User: A lone tyrosine sits among several histidines at this site on the damage-inducible protein DinB from Gammaproteobacteria. How does my nanobody meet that surface?

Target: MLAALFEFKAKSNREILSDLAKSGLDASHPDGLTAIRTMNHTHVVDQIFRAHLTGTTHRYAAANTPETPALADLATHISELDAWYIEYAASLTAAQLQEQIVFTFTDGKPGRMSREEMLLHVITHGAYHRGAVGLILFRQGTTPPAETFTRYLHEAEPARRQ

Starting binder: QVQLQESGGGLVQAGGSLRLSCAASGSISSDDIMGWYRQAPGKQRELVAVIVNKQIAYADSVKGRFTISRDNAKNTVYLQMDSLRPEDTAVYYCNALRLDGDILEYWGQGTQVTVSS

Co-folded model of the target and the binder:
């Protein structure tokens, strides 16, 4: 189930970033700047959690960057990281999902979570922020992409839905 | 907890200038998106300017006339409004948006700007 959730996350990210690009909202527009920085925040958090999940270090002192990336560059980097999460989630055994990982939050406080809990955070956190970007697009007159996991499963696994 | 307080509104003649201030109490980071919205009677609230770190963006309707700036030492955001027009008449709201784990949004109470012809 986690692999399907990360495939859905990757699809949802591609759709909303494509719609943001087509909207003409860039960092010179206040709503464009807000939307791009919101998606950049999710990308920074996903990189931080990849470091925690793999026992490597990261360089982030905060959950965003001082500079706002170009939208095209951000979309490429998110796509690459989404592909990594899909493969990672598919590679884990049940025992590995339950393993506790000790890490340090960006504010210096200690954290302890299972791999499964960390992966569910990445999923739910991304969905929350895509909702905020979707509202920005809606106010600009664009219908945001539907983010409906149940409909995705009907399309991806039609034999299971009969 | 963050509280935002606007000041500097008032009545001004067309072509005049006003400077709005938004003082923040509590913990505000330079990575928070600070902005100004306005709402004219019977209209929807619109975003007119934002600042995050040193990056700034303006709505087309105010470009070249309004300037947003930030003084991190005073925890204050400013909106310098020049060449004011009657259509700039609105309640102006300060807003802070924090993107650090959750979306946390804070609003000031608003300050009235009235531009007379």
């Amino acid at each position: 189930m986690l692999a399907a959730l990360f495939e859905f996350k990757a699809k949802s990210n591609r759709e909303i970033l494509s719609d943001l690009a087509k909207s003409g909202l860039d960092a010179s527009h206040p709503d464009g700047l807000t939307a791009i920085r919101t998606m950049n925040h999710t990308h920074v958090v996903d990189q931080i959690f990849r470091a925690h999940l793999t026992g490597t270090t990261h360089r982030y002192a905060a959950a965003n960057t001082p500079e706002t990336p170009a939208l095209a560059d951000l979309a490429t980097h998110i796509s690459e990281l989404d592909a990594w999460y899909i493969e990672y989630a598919a590679s884990l055994t049940a025992a590995q999902l339950q393993e506790q990982i000790v890490f340090t939050f960006t504010d210096g406080k200690p954290g302890r979570m299972s791999r499964e809990e960390m992966l569910l955070h990445v999923i739910t956190h991304g969905a929350y922020h895509r909702g905020a970007v979707g509202l920005i697009l809606f106010r600009q007159g664009t219908t945001p992409p539907a983010e409906t996991f149940t409909r995705y499963l009907h399309e991806a696994e039609p034999a299971r839905r009969q | 907890q963050v509280q935002l307080q606007e000041s500097g509104g008032g009545l001004v003649q067309a072509g005049g200038s006003l400077r709005l201030s938004c003082a923040a109490s509590g913990s505000i980071s330079s990575d928070d998106i600070m902005g100004w919205y306005r709402q004219a009677p019977g209209k929807q609230r619109e975003l007119v300017a934002v600042i995050v770190n040193k990056q700034i963006a303006y709505a087309d309707s105010v470009k070249g006339r309004f300037t947003i700036s930030r003084d991190n030492a005073k925890n204050t955001v400013y909106l310098q409004m020049d060449s004011l027009r009657p259509e700039d008449t609105a309640v102006y709201y300060c807003n802070a948006l924090r993107l650090d784990g959750d979306i946390l949004e804070y609003w000031g109470q608003g300050t009235q700007v009235t531009v007379s012809s």

Advisor: That tyrosine, target Y128, lies against the binder's CDR3, as do target T38, H41 and H129. CDR1 touches target T34 and R37, while CDR2 covers target P30 and L33 and reaches the loop carrying P66 and T68. Numbering is sequential along each chain, with no antibody scheme. All structures and binding outcomes here are computed rather than measured.

User: Following I to E at position 33 and I to L at position 103, how does the binder compare with the start?

Advisor: It is predicted to bind far worse. Binder I33 originally rests on target T34 and R37, and binder I103 on target Y128, H129 and A132. The mutant has no reliable placement, so the new CDR1 charge and the reshaped CDR3 side chain are both suspects. The start remains the working design.

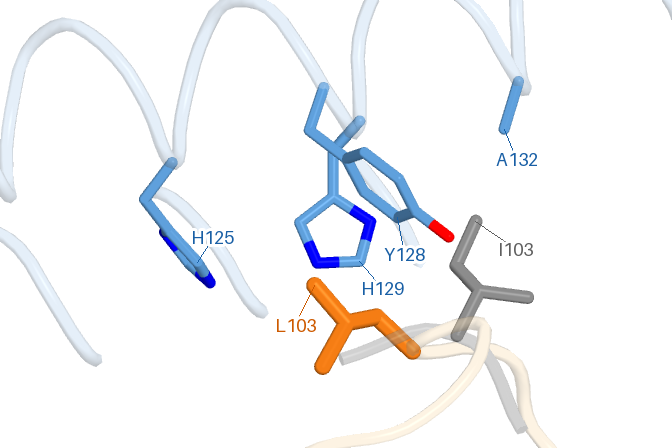
I to L at position 103 near target Y128, H129 and A132, with the old side chain gray, the new one orange and target residues blue. These views use one predicted model apiece and draw its polar contacts as dashes; the text counts only contacts that most of the models share.

User: Which way does affinity move with V to F at position 52 and D to S at position 100?

Advisor: Sharply downward, in the prediction. Binder V52 in CDR2 sits against target L33 and R37, while binder D100 in CDR3 only grazes target H41 and A63. A phenyl ring may be too bulky, but no dependable complex emerges to show it.

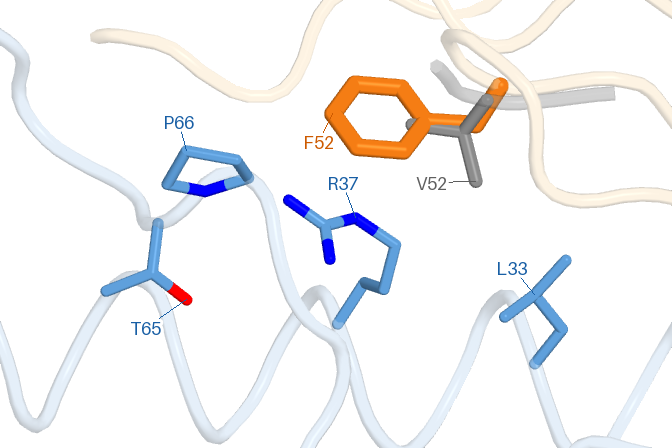
V to F at position 52, with target L33, R37, T65 and P66.

User: Is L to R at position 99 predicted to improve on the working design?

Advisor: No, it is a large step backward. Binder L99 lies against target T38 and H41, and its backbone hydrogen-bonds to that histidine. The mutant cannot be placed confidently, which suggests that a long, charged side chain is a poor substitute for leucine's nonpolar packing.

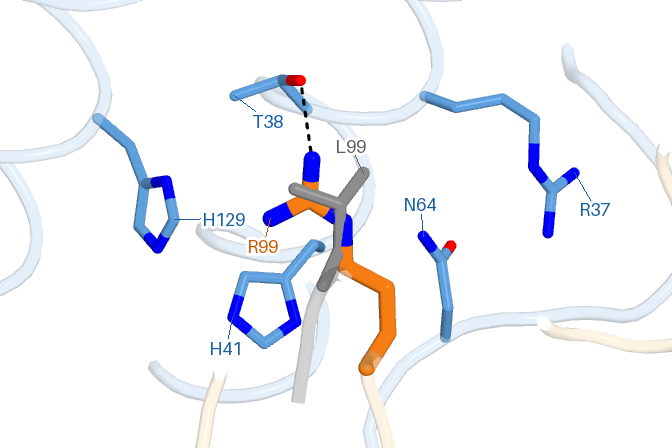
L to R at position 99, with target R37, T38 and H41.

User: If we swap in D to L at position 100 and I to F at position 103, does the binder hold on differently?

Advisor: Yes, it is expected to lose hold. Binder D100 makes little contact, whereas I103 fits against target Y128, H129 and A132. Both replacements add nonpolar bulk to CDR3, but the bound arrangement is too uncertain to show which hurts.

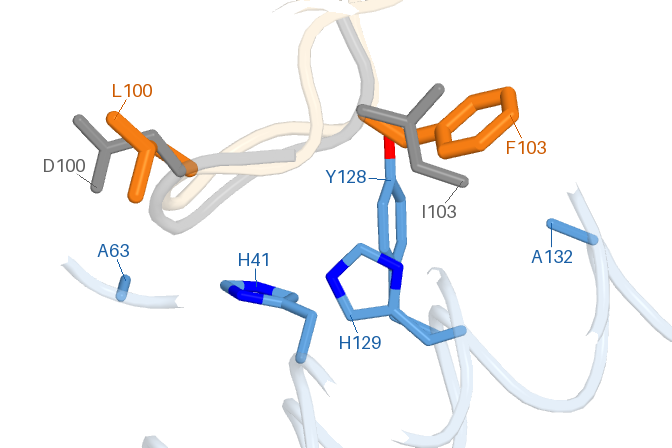
D to L at position 100 and I to F at position 103, with target H41, A63, Y128 and H129.

User: True or false: D to T at position 100 with G to N at position 101 weakens binding.

Advisor: False, predicted binding strengthens, and this mutant becomes the working design. Both old residues only skim the target. Now the backbone of binder T100 hydrogen-bonds to target H41 and H129, and binder N101 rests on target H125. The pair seems to seat CDR3 against the histidines, whose rings can donate or accept hydrogen bonds, though neither mutation can be credited alone.

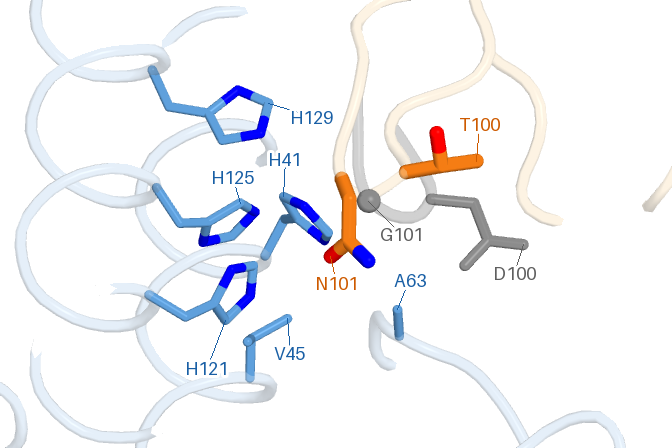
D to T at position 100 and G to N at position 101, with target H41, H121, H125 and H129.

User: After I to V at position 33 and T to A at position 100, how does binding compare with the working design?

Advisor: It is computed to be much worse. Binder I33 contacts target T34 and R37, and binder T100 bonds to target H41 and H129. Trimming both side chains may remove packing or loosen CDR3, but the mutant yields no trustworthy pose to check.

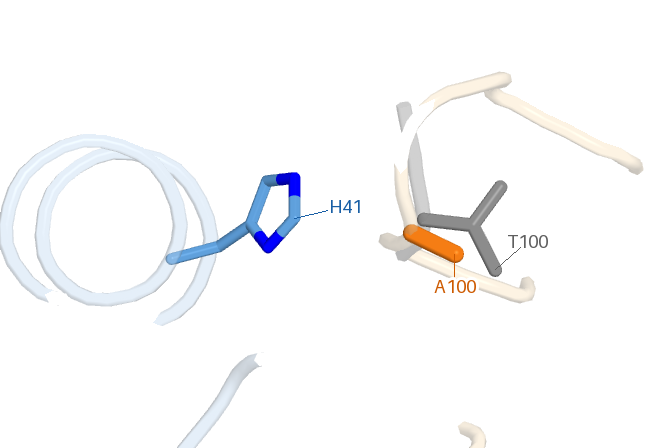
T to A at position 100, with target H41.

User: Where does affinity go with D to G at position 102?

Advisor: Upward, as modelled, so the working design takes this mutation. Either residue only brushes target Y128 and H129, and the changes lie elsewhere. Binder T100 gains a backbone hydrogen bond to target H125, binder N101 shifts from target H125 to H121, and binder Q55 settles against target T68. Binder I33 and L99 lose contact with target R37. Glycine's flexibility, or the removal of a charge, may let CDR3 sit better.

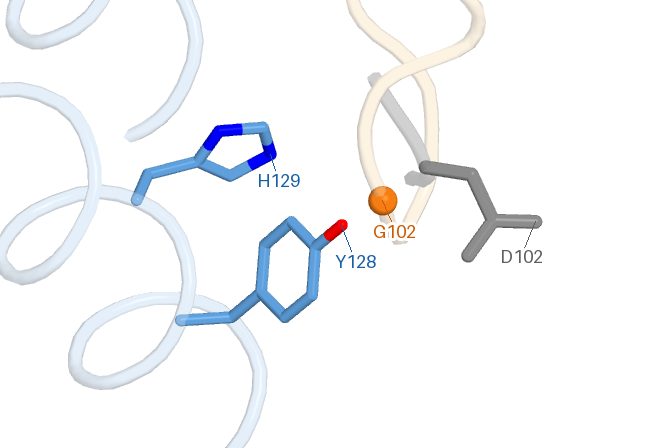
D to G at position 102, with target Y128 and H129.

User: Is L to N at position 99 a predicted improvement?

Advisor: No, it is a major setback. Binder L99 packs against target T38 and H41, and with asparagine there is no convincing bound pose. Asparagine is close to leucine in size but polar, so nonpolar character probably matters here.

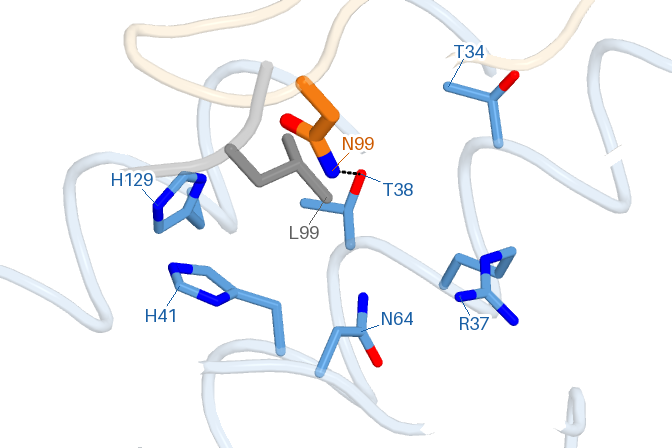
L to N at position 99, with target T34, T38 and H41.

User: With V to I at position 50 and N to K at position 101, does the binder's grip change?

Advisor: Yes, its predicted grip loosens greatly. In CDR2, binder I50 keeps valine's contact with target P30 and adds L33, but binder K101 loses target H121 and finds no stable partner. Binder L99 gains a backbone bond to target H41, while T100 loses its bonds to target H41 and H125. Disruption of CDR3 is a plausible cause, though the larger residue at 50 may contribute.

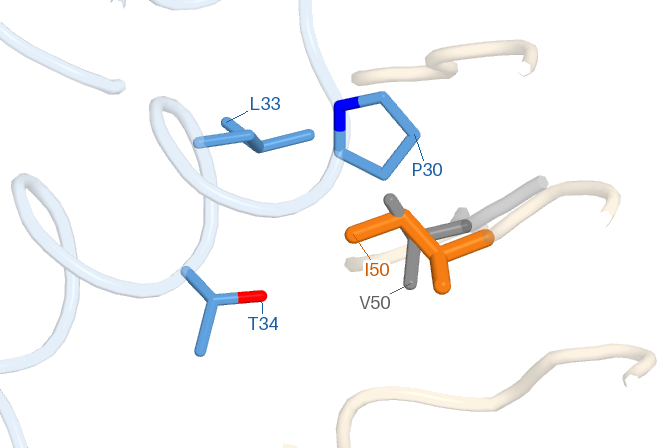
V to I at position 50, with target P30, L33 and T34.

User: True or false: Q to N at position 55 with A to V at position 59 makes a weaker binder.

Advisor: False, it is predicted to be stronger, and both CDR2 mutations join the working design. Binder Q55 engages only target T68. The shorter N55 still hydrogen-bonds there, while also bonding to the backbone of target P66 and touching L33. Binder V59 packs against target P30, which alanine hardly reaches. Either improved fit could explain the gain.

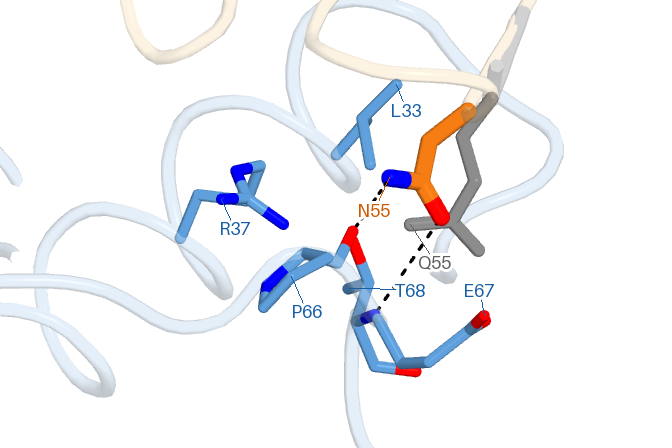
Q to N at position 55, with target L33, P66 and T68.

User: Following G to P at position 102 and I to L at position 103, how does the mutant compare?

Advisor: It binds far worse in the prediction. Binder L103 keeps isoleucine's packing and backbone bond with target Y128, but both mutated positions lose target H129. Binder L99 leaves target H41, and binder T100 loses its bonds to target H41 and H125. Proline's rigidity or leucine's different branching may distort the loop.

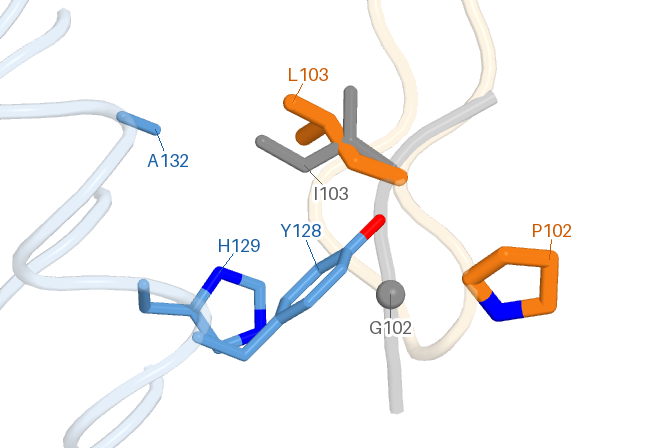
G to P at position 102 and I to L at position 103, with target Y128, H129 and A132.

User: Which direction does affinity take with Y to F at position 58 and L to G at position 99?

Advisor: Steeply downward, as computed. Binder position 58 in CDR2 is peripheral with either ring. Glycine has no side chain to replace leucine's packing on target T38 and H41, and CDR3 also loses its contact with target H121 and backbone bonds to H125 and Y128. The missing leucine is the likelier cause, though this mutant does not isolate it.

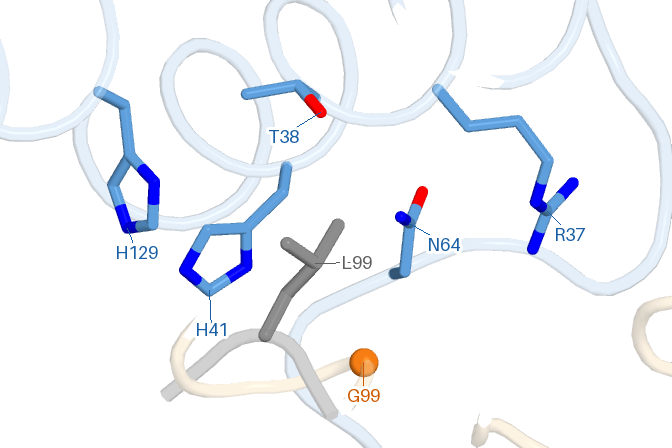
L to G at position 99, with target R37, T38 and H41.

User: Is T to E at position 100 with G to S at position 102 expected to be an improvement?

Advisor: No, it is a long step backward. Binder E100 keeps the backbone bonds to target H41 and H129 but loses the one to H125, and binder S102 grazes only target Y128. These modest changes do not fully explain so large a drop.

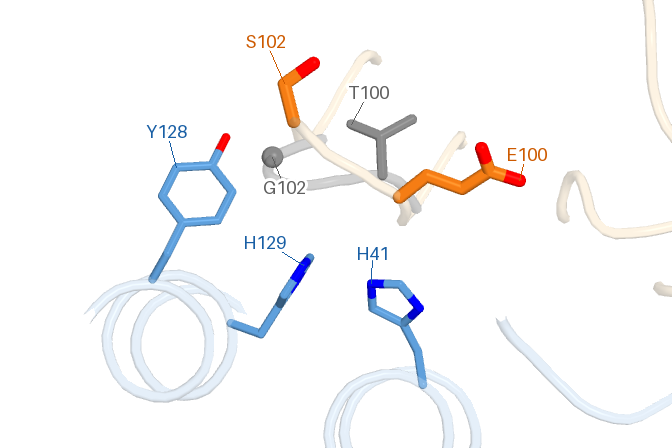
T to E at position 100 and G to S at position 102, with target H41, Y128 and H129.

User: If we swap in N to S at position 55 and L to F at position 99, does the hold differ?

Advisor: Yes, the modelled hold weakens. Binder S55 keeps target L33 and T68 but lacks asparagine's bond to P66, although binder K54 now touches that proline and forms a salt bridge with target E67. Binder F99 retains leucine's contacts and adds target H129, yet binder T100 loses its histidine bonds. The larger ring may push the neighbouring backbone away.

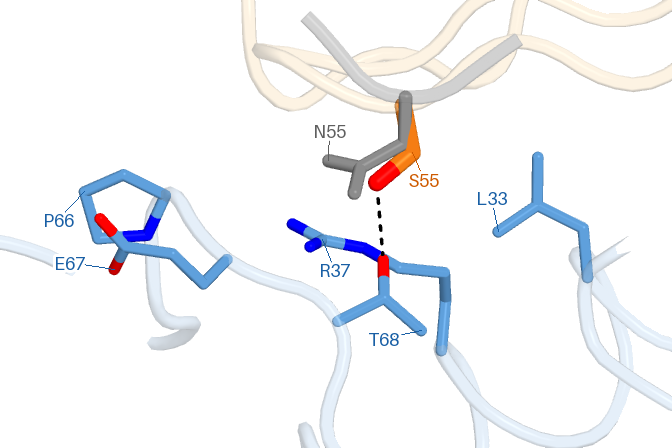
N to S at position 55, with target L33, P66, E67 and T68.

User: True or false: V to Y at position 59 with G to R at position 102 weakens binding.

Advisor: True, predicted binding becomes much weaker. Binder Y59 merely skims target P30, where valine packs, and binder R102 only brushes target Y128. CDR3 loses packing on target H41 and H121 and its bond to H125. Either larger residue may be hard to accommodate.

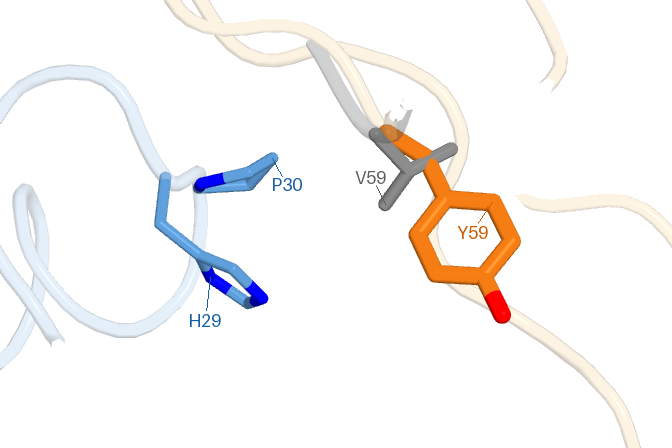
V to Y at position 59, with target H29 and P30.

User: Which design comes out best overall, and what does this target want?

Advisor: The best carries Q to N at position 55, A to V at position 59, D to T at position 100, G to N at position 101 and D to G at position 102. It is predicted to bind far better than the start, with a confidently modelled interface.

Final binder: QVQLQESGGGLVQAGGSLRLSCAASGSISSDDIMGWYRQAPGKQRELVAVIVNKNIAYVDSVKGRFTISRDNAKNTVYLQMDSLRPEDTAVYYCNALRLTNGILEYWGQGTQVTVSS

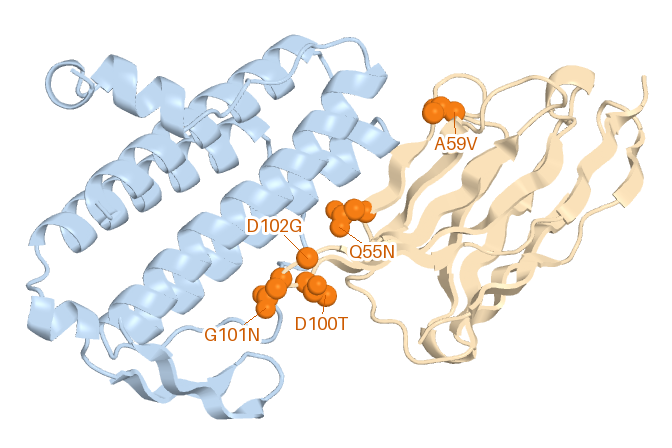
The final complex, with the target pale blue, the binder pale orange and side chains that differ from the start as orange spheres.

The predictions favor a CDR3 that lays its backbone along the target's histidines. Binder T100 bonds to target H41, H125 and H129, followed by polar N101 against target H121 and a flexible G102. Nonpolar side chains flank this stretch, with binder L99 on target T38 and H41, and binder I103 on target Y128 and H129.

Around target P30 and L33, they favor compact nonpolar side chains, namely binder V50, V52, A57 and V59, supported by framework L47. Binder I33 covers target T34, and the short amide of binder N55 reaches target P66 and T68.

They disfavor arginine or asparagine at binder position 99. With less certainty, because those mutations come in pairs, they also disfavor glycine or phenylalanine there, replacing G102 or I103, and aromatic rings at 52 or 59. Above all, they favor keeping the backbone bonds to the histidines over adding contacts elsewhere.